# A helical minibinder on the strands of a Pseudomonadota secreted protein

A hydrophobic surface made of β-strands poses an awkward chemical problem. Burying its greasy side chains is favorable, but they supply little of the directionality of hydrogen bonds, so shape must do much of the work of positioning a partner. The target here, a secreted protein from Pseudomonadota (possibly one domain of it), offered such a surface to an 84-residue minibinder.

Target sequence: MRILPSLVLAAGLLSGSAAWADPVPADKMDYVGNWQGKDMQLSLSKEGKVEYKRGRPNDQVNLSIDLKGFKGNNFEAGVAFVRTTFVVSKPPHREDGKWKMTVDGVELTRAD

Starting binder: NNEENKPKLSRMQKVAIPLRLYLGMVREFRKAKTVKELKRIARKTKKEDLAYLRERFTDEEVEKFRRGFDATVAEFEREIKARQ

Structure prediction before any mutation:
Amino acid sequence: MRILPSLVLAAGLLSGSAAWADPVPADKMDYVGNWQGKDMQLSLSKEGKVEYKRGRPNDQVNLSIDLKGFKGNNFEAGVAFVRTTFVVSKPPHREDGKWKMTVDGVELTRAD
Amino acid sequence: NNEENKPKLSRMQKVAIPLRLYLGMVREFRKAKTVKELKRIARKTKKEDLAYLRERFTDEEVEKFRRGFDATVAEFEREIKARQ
């Protein structure tokens, strides 16, 4: 089996760019945590570190980037001038005793 | 315009590719000891990066990267001048 180029392009960058992250605002603390959904993992720390994995284990894109801010329910993250918006159609909420949100059309459940 | 005829990139590739180019430019720019060296390296890197992006990204996305590229060169230029 050939390992597809799941590039951990930003892993080294995030260790150097953690000083540039914006902390998660007090009113957005429910976003903080480790979120898991179908072929998607999203981790947000209160310091604004974003770890994002999308795809199957053998065909996965990995991003390690910094929070740049919230716009409504959505948040922007990136490194320097390279940025992307995570579209949050359902913000963090309680459902069936679990924390849930929907990011880029994927329903996520918070671990921890 | 020709943006619809370009290869489709996944949303994550549209982030990962410019990020990889950014990391590469920073690594190359750190080699420069003088503003003259920086501008020579930047001119070559800019030509290569924009040509690569033009084949895959929309004109608007390429222009956004170009502006960020030029801002990064300016930051390194200021840093070099501060050391001299």

Nothing was measured in a lab: the structures were predicted, and each effect was judged by the model's score for the interface.

At the start, binder helix 1 lay across the strands. Its R11 formed a salt bridge with target D104, M12 met target Y52, V61 and L63, and V15 met target L63 and T84. Further along, P18 rested on target V82, L19 on target V79, and Y22 on target V79 and the loop residues A80 and F81. From helix 3, F65 also reached target F81.

In each round, a script made a mutation in the incumbent, the best binder so far.

## The F81 loop and its neighboring strands

In round 1, G68I ranked far lower than the incumbent. The glycine, in binder helix 3, had only grazed target F81, and with isoleucine the model could not place the binder reliably. Glycine has just a hydrogen for a side chain, so it may have left room for the loop to approach.

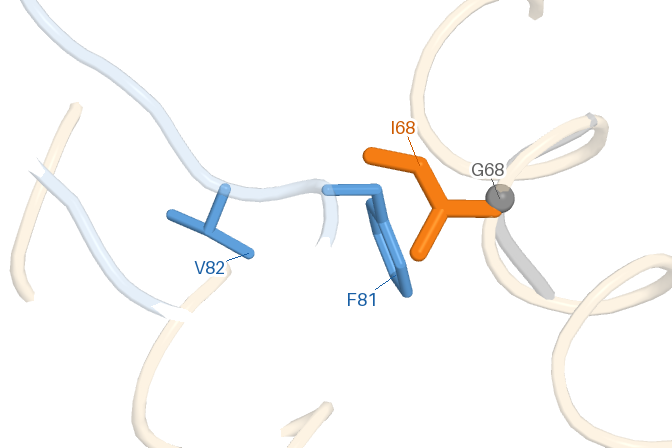
G68I laid onto the earlier pose near target F81 and V82, with the old side chain gray, the new one orange and target residues blue. In every panel, a dashed line is a polar contact in that particular model; the text counts only contacts that most of the models share.

Round 2 tried M25W, and the predicted effect was negative. Binder M25, in helix 1, had lightly touched target F81, whereas the mutant had no dependable binding position. A rigid indole may fit this edge less readily than a flexible methionine.

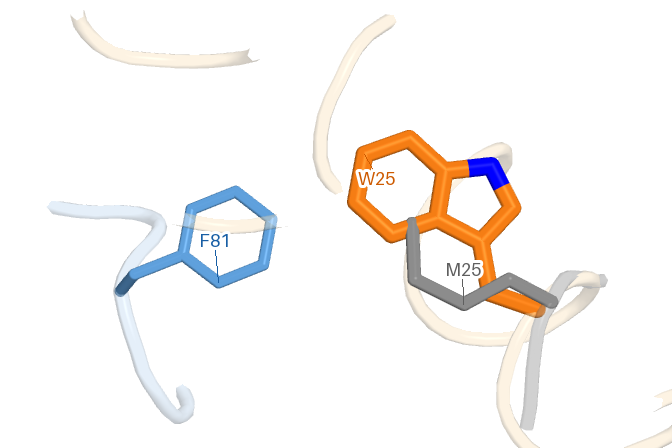
M25W superimposed on the earlier pose beside target F81.

V15Y, in round 3, was inferior by the score. Tyrosine kept valine's contacts with target L63 and T84, added target I65, G78, V82 and R83, and hydrogen-bonded to the backbone of target V79. The binder also moved, suggesting that the ring was accommodated at the expense of the overall fit. More contacts need not mean a better interface.

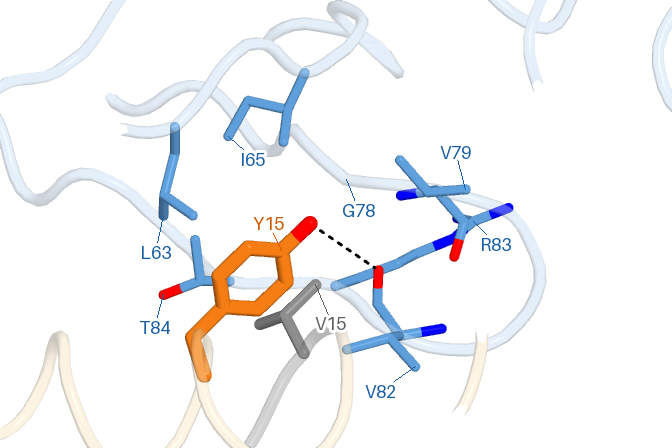
V15Y among target L63, I65, V79, V82 and T84.

In round 4, Y22W came out far behind in the prediction. Binder Y22 had lain against target V79, A80 and F81, but tryptophan left the docking uncertain. Aromatic character alone was apparently insufficient, perhaps because the larger ring system did not match the loop.

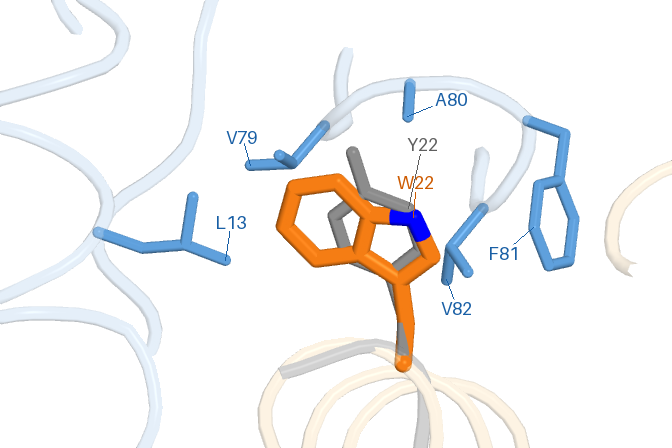
Y22W overlaid on the earlier pose with target V79, A80, F81 and V82.

Round 5's M25V had a large negative predicted effect. Methionine's glancing contact with target F81 gave way to an unresolved binding mode. Since both larger and smaller replacements lost ground, methionine's slender reach may have mattered. Valine, branched at its β-carbon, is also a poorer helix former.

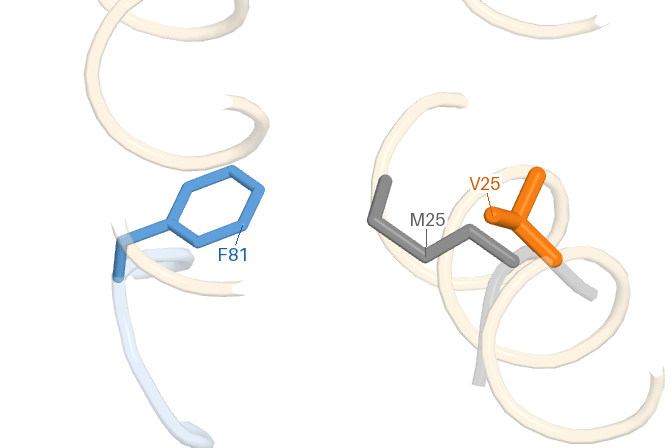
M25V placed on the earlier pose next to target F81.

G68Y was far inferior by the score in round 6. Where glycine had skimmed target F81, tyrosine yielded no trustworthy arrangement of the chains. Together with the isoleucine result, this suggested little room for bulk between helix 3 and the loop.

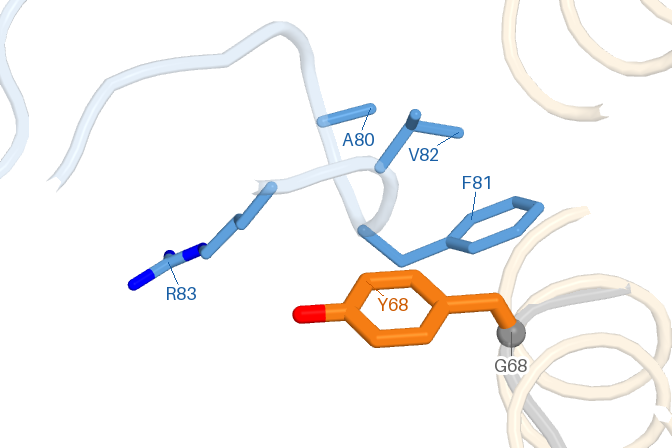
G68Y laid onto the earlier pose with target A80, F81, V82 and R83.

In round 7, R20L ranked lower. Binder R20, in helix 1, had no consistent target contact, yet the leucine mutant could not be docked with confidence. The contacts did not explain this loss.

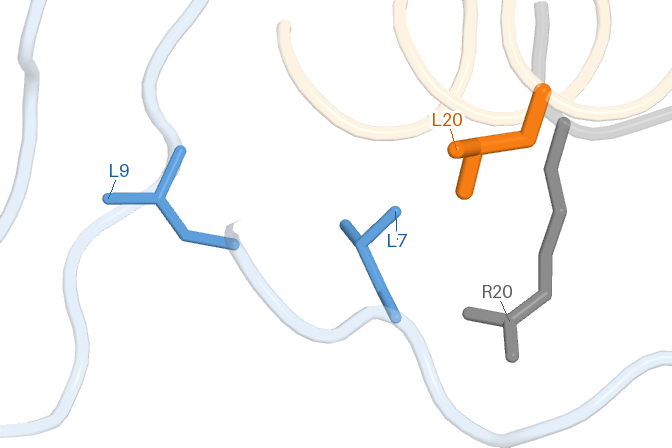
R20L with target L7 and L9.

Round 8 introduced Y22R, which was expected to reduce affinity greatly. Tyrosine's fit against target V79, A80 and F81 was replaced by no well-defined complex. A flexible, charged side chain was plausibly a poor substitute for a flat ring on this nonpolar patch.

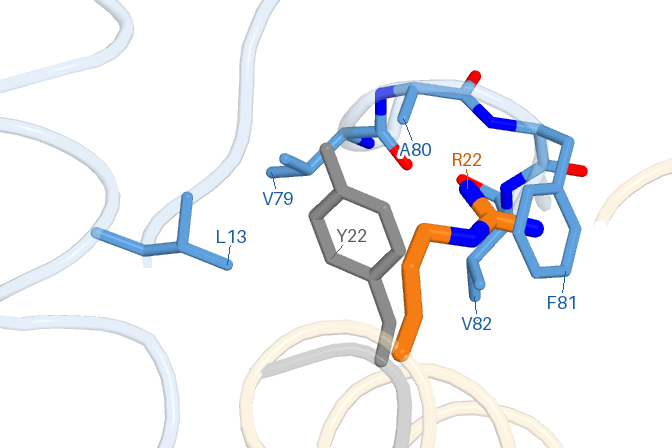
Y22R superimposed on the earlier pose near target V79, A80 and F81.

L19M came out behind in the prediction in round 9. Leucine had contacted target V79, while methionine also reached target L63 and I65 as the binder shifted. Wider reach again brought no benefit, possibly because leucine's compact, branched shape seated helix 1 better.

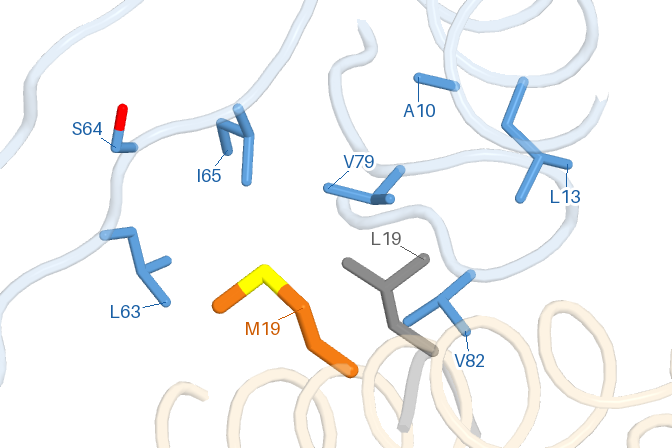
L19M with target L63, S64, I65, V79 and V82.

Round 10's F69M ranked about level with the incumbent and was not kept. The binder moved, but either side chain at this helix 3 position only brushed target F81. The aromatic ring therefore seemed dispensable here.

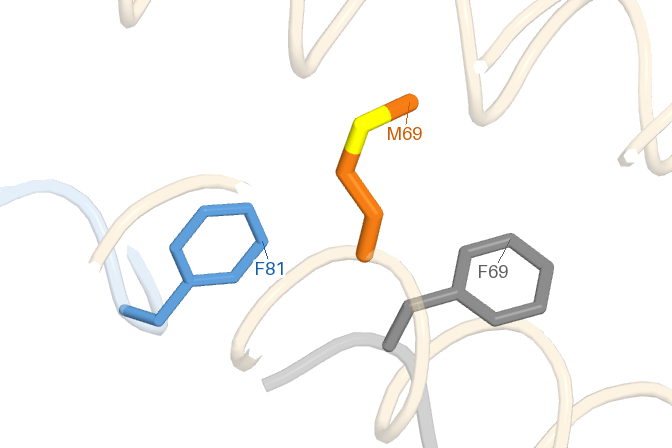
F69M beside target F81.

In round 11, Y22M ranked far lower. The model found no reliable placement to succeed the one in which tyrosine covered target V79, A80 and F81. With tryptophan, arginine and methionine all far behind, the position appeared to depend on tyrosine's particular shape, though these mutations did not separate the role of its ring from that of its hydroxyl.

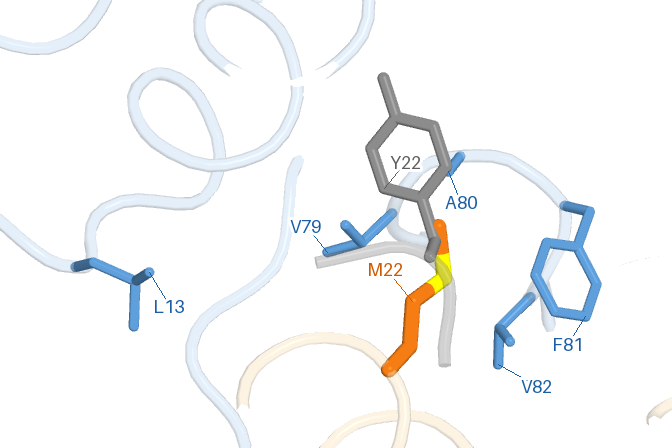
Y22M with target V79, A80, F81 and V82.

## The middle of helix 1 over the strands

Round 12 tested V15P, and the predicted effect was strongly negative. Valine had sat against target L63 and T84, whereas proline left the binder's position in doubt. Proline lacks the backbone NH used in helical hydrogen bonds and may have distorted this segment. Like tyrosine, it probably disturbed a fit that suited compact valine.

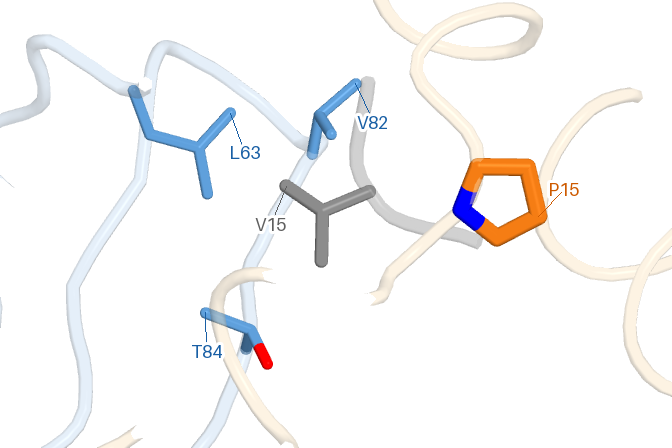
V15P overlaid on the earlier pose with target L63, V82 and T84.

Round 13 tested L23Y, which ranked far higher and became the incumbent. Binder L23 had made no persistent target contact. In a shifted pose, tyrosine reached target V79 and also L9, near the target's N terminus. Lying one helical turn beyond binder L19, the longer side chain may have extended the buried surface, its ring covering aliphatic groups while its hydroxyl could tolerate water.

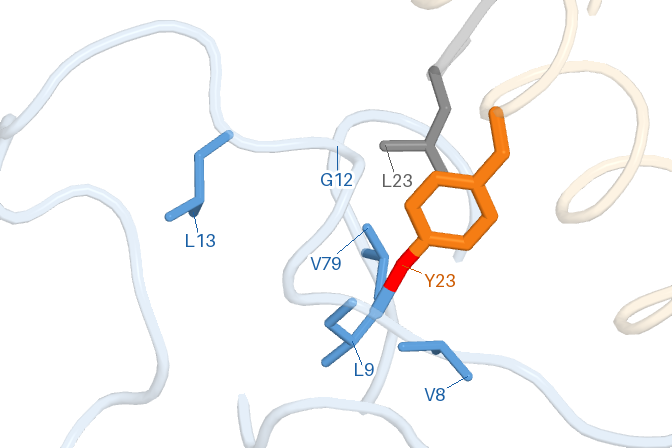
L23Y with target V8, L9, G12, L13 and V79.

In round 14, P18A came out far ahead in the prediction and was carried forward with L23Y. Alanine touched target V82, just as proline had, but the binder settled differently. Binder M12 gained target T84 and F86 while giving up target R54 and V61. Restoring a backbone NH with a good helix former may have let helix 1 lie more favorably on the strands. A mutation can keep its own partner and still rearrange contacts some distance away.

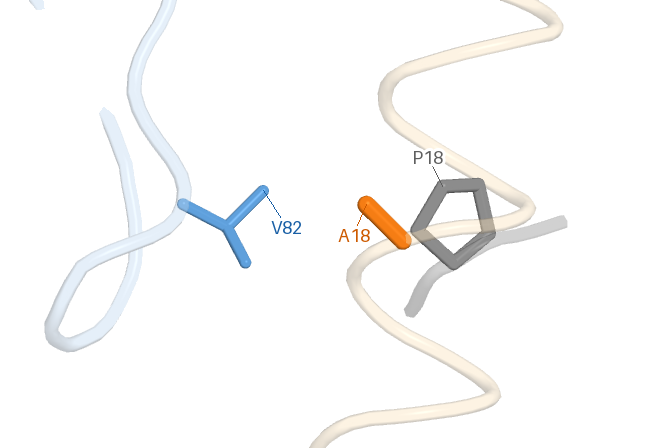
P18A beside target V82.

L19F, in round 15, was far inferior by the score to the L23Y+P18A incumbent. Leucine had by then been touching target V79 and V82. Phenylalanine met target I65 and V79 instead, the binder moved, and binder V15 lost target L63. The ring may have levered the helix out of place. As with methionine in the starting design, another hydrophobic shape seemed unable to reproduce leucine's fit.

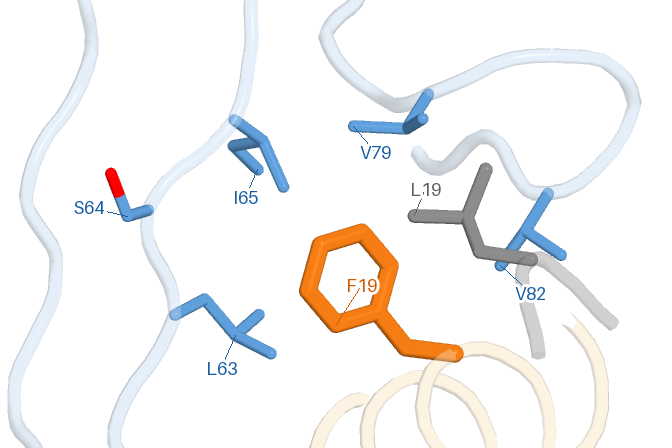
L19F among target L63, S64, I65, V79 and V82.

## The strand around target V61

In round 16, Q13F had an essentially neutral predicted effect and was not adopted. Both glutamine and phenylalanine, early in binder helix 1, leaned on target V61, although the pose changed. Making this contact more hydrophobic brought no evident advantage.

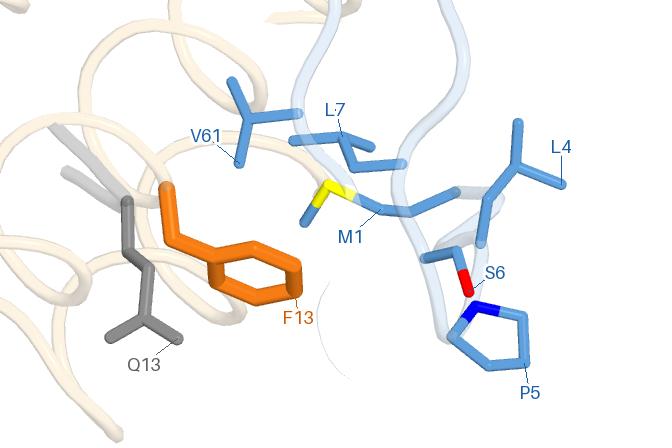
Q13F with target V61 and the target's N-terminal M1, L4, P5, S6 and L7.

Round 17's A16R was about equal by the score, so the incumbent stayed. Alanine had scarcely reached target V61 and L63, while arginine lay against both and hydrogen-bonded to the backbone of target Q60. The cost of ordering and partly desolvating a long side chain may have offset those gains.

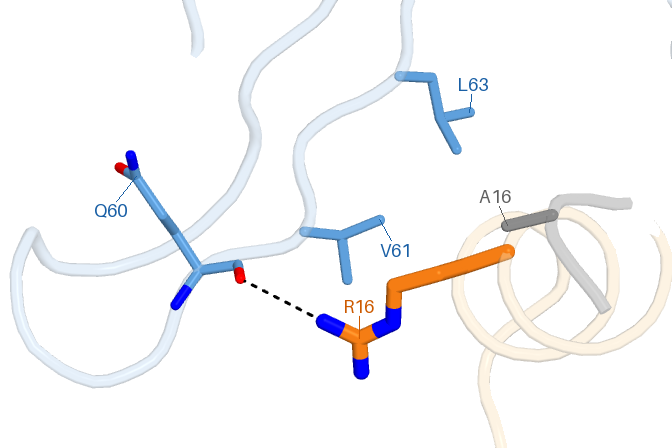
A16R with target Q60, V61 and L63.

In round 18, A16M came out roughly even in the prediction and was not retained. Methionine made fuller contact with target V61 and L63 than alanine had. Elsewhere, binder M12 regained target V61, binder S10 hydrogen-bonded to target D59, and binder Q13 to the backbone of target N58. Like the arginine result, this suggested a region that accepted longer side chains without rewarding their contacts.

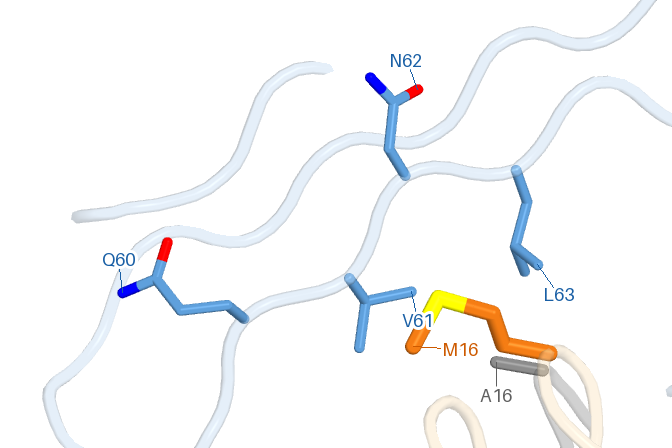
A16M with target Q60, V61, N62 and L63.

## The whole interface

The best design overall was L23Y+P18A, which ranked far higher than the start and had a confidently predicted interface.

Final binder: NNEENKPKLSRMQKVAIALRLYYGMVREFRKAKTVKELKRIARKTKKEDLAYLRERFTDEEVEKFRRGFDATVAEFEREIKARQ

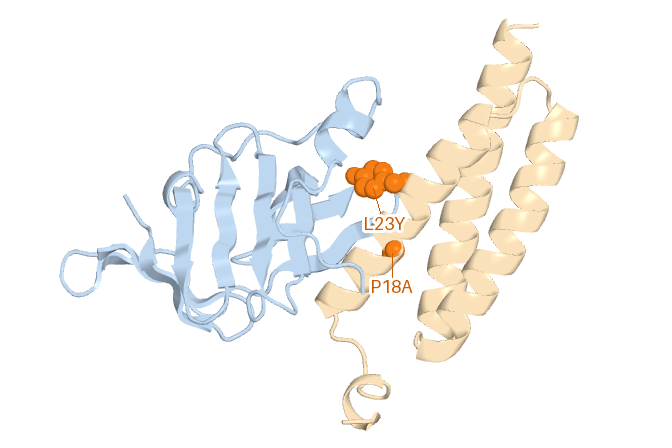
The final complex, with the target pale blue, the binder pale orange and the side chains changed by L23Y+P18A as orange spheres.

The predictions favored a helix laid along the hydrophobic strands, with a polar anchor at one end. There, positively charged binder R11 paired with target D104 and hydrogen-bonded to target T84 and the backbone of T85. Beside it, flexible, nonpolar M12 met target Y52, T84 and F86. Neither binder position was mutated, so their importance was inferred from contacts alone.

In the middle, the predictions favored modest aliphatic side chains: binder V15 on target L63 and T84, helix-friendly A18 on target V82, and L19 on target V79 and V82. Toward the loop they favored tyrosines, with binder Y22 over target V79, A80 and F81, and Y23 on target V79 (its contact with target L9 was not a feature of the final interface). Binder M25 and the untested F65 completed the nonpolar surroundings of target F81, with glycine preferred at binder position 68.

The predictions argued against proline at binder positions 15 and 18, large rings at 15, 19 and 25, bulk at 68, and the replacements tried for L19, R20, Y22 and M25. Binder positions 13, 16 and 69 tolerated the changes tested without benefiting. Overall, the models favored a well-seated helix with side chains matched to the available space, and extra contacts alone did not earn a higher rank.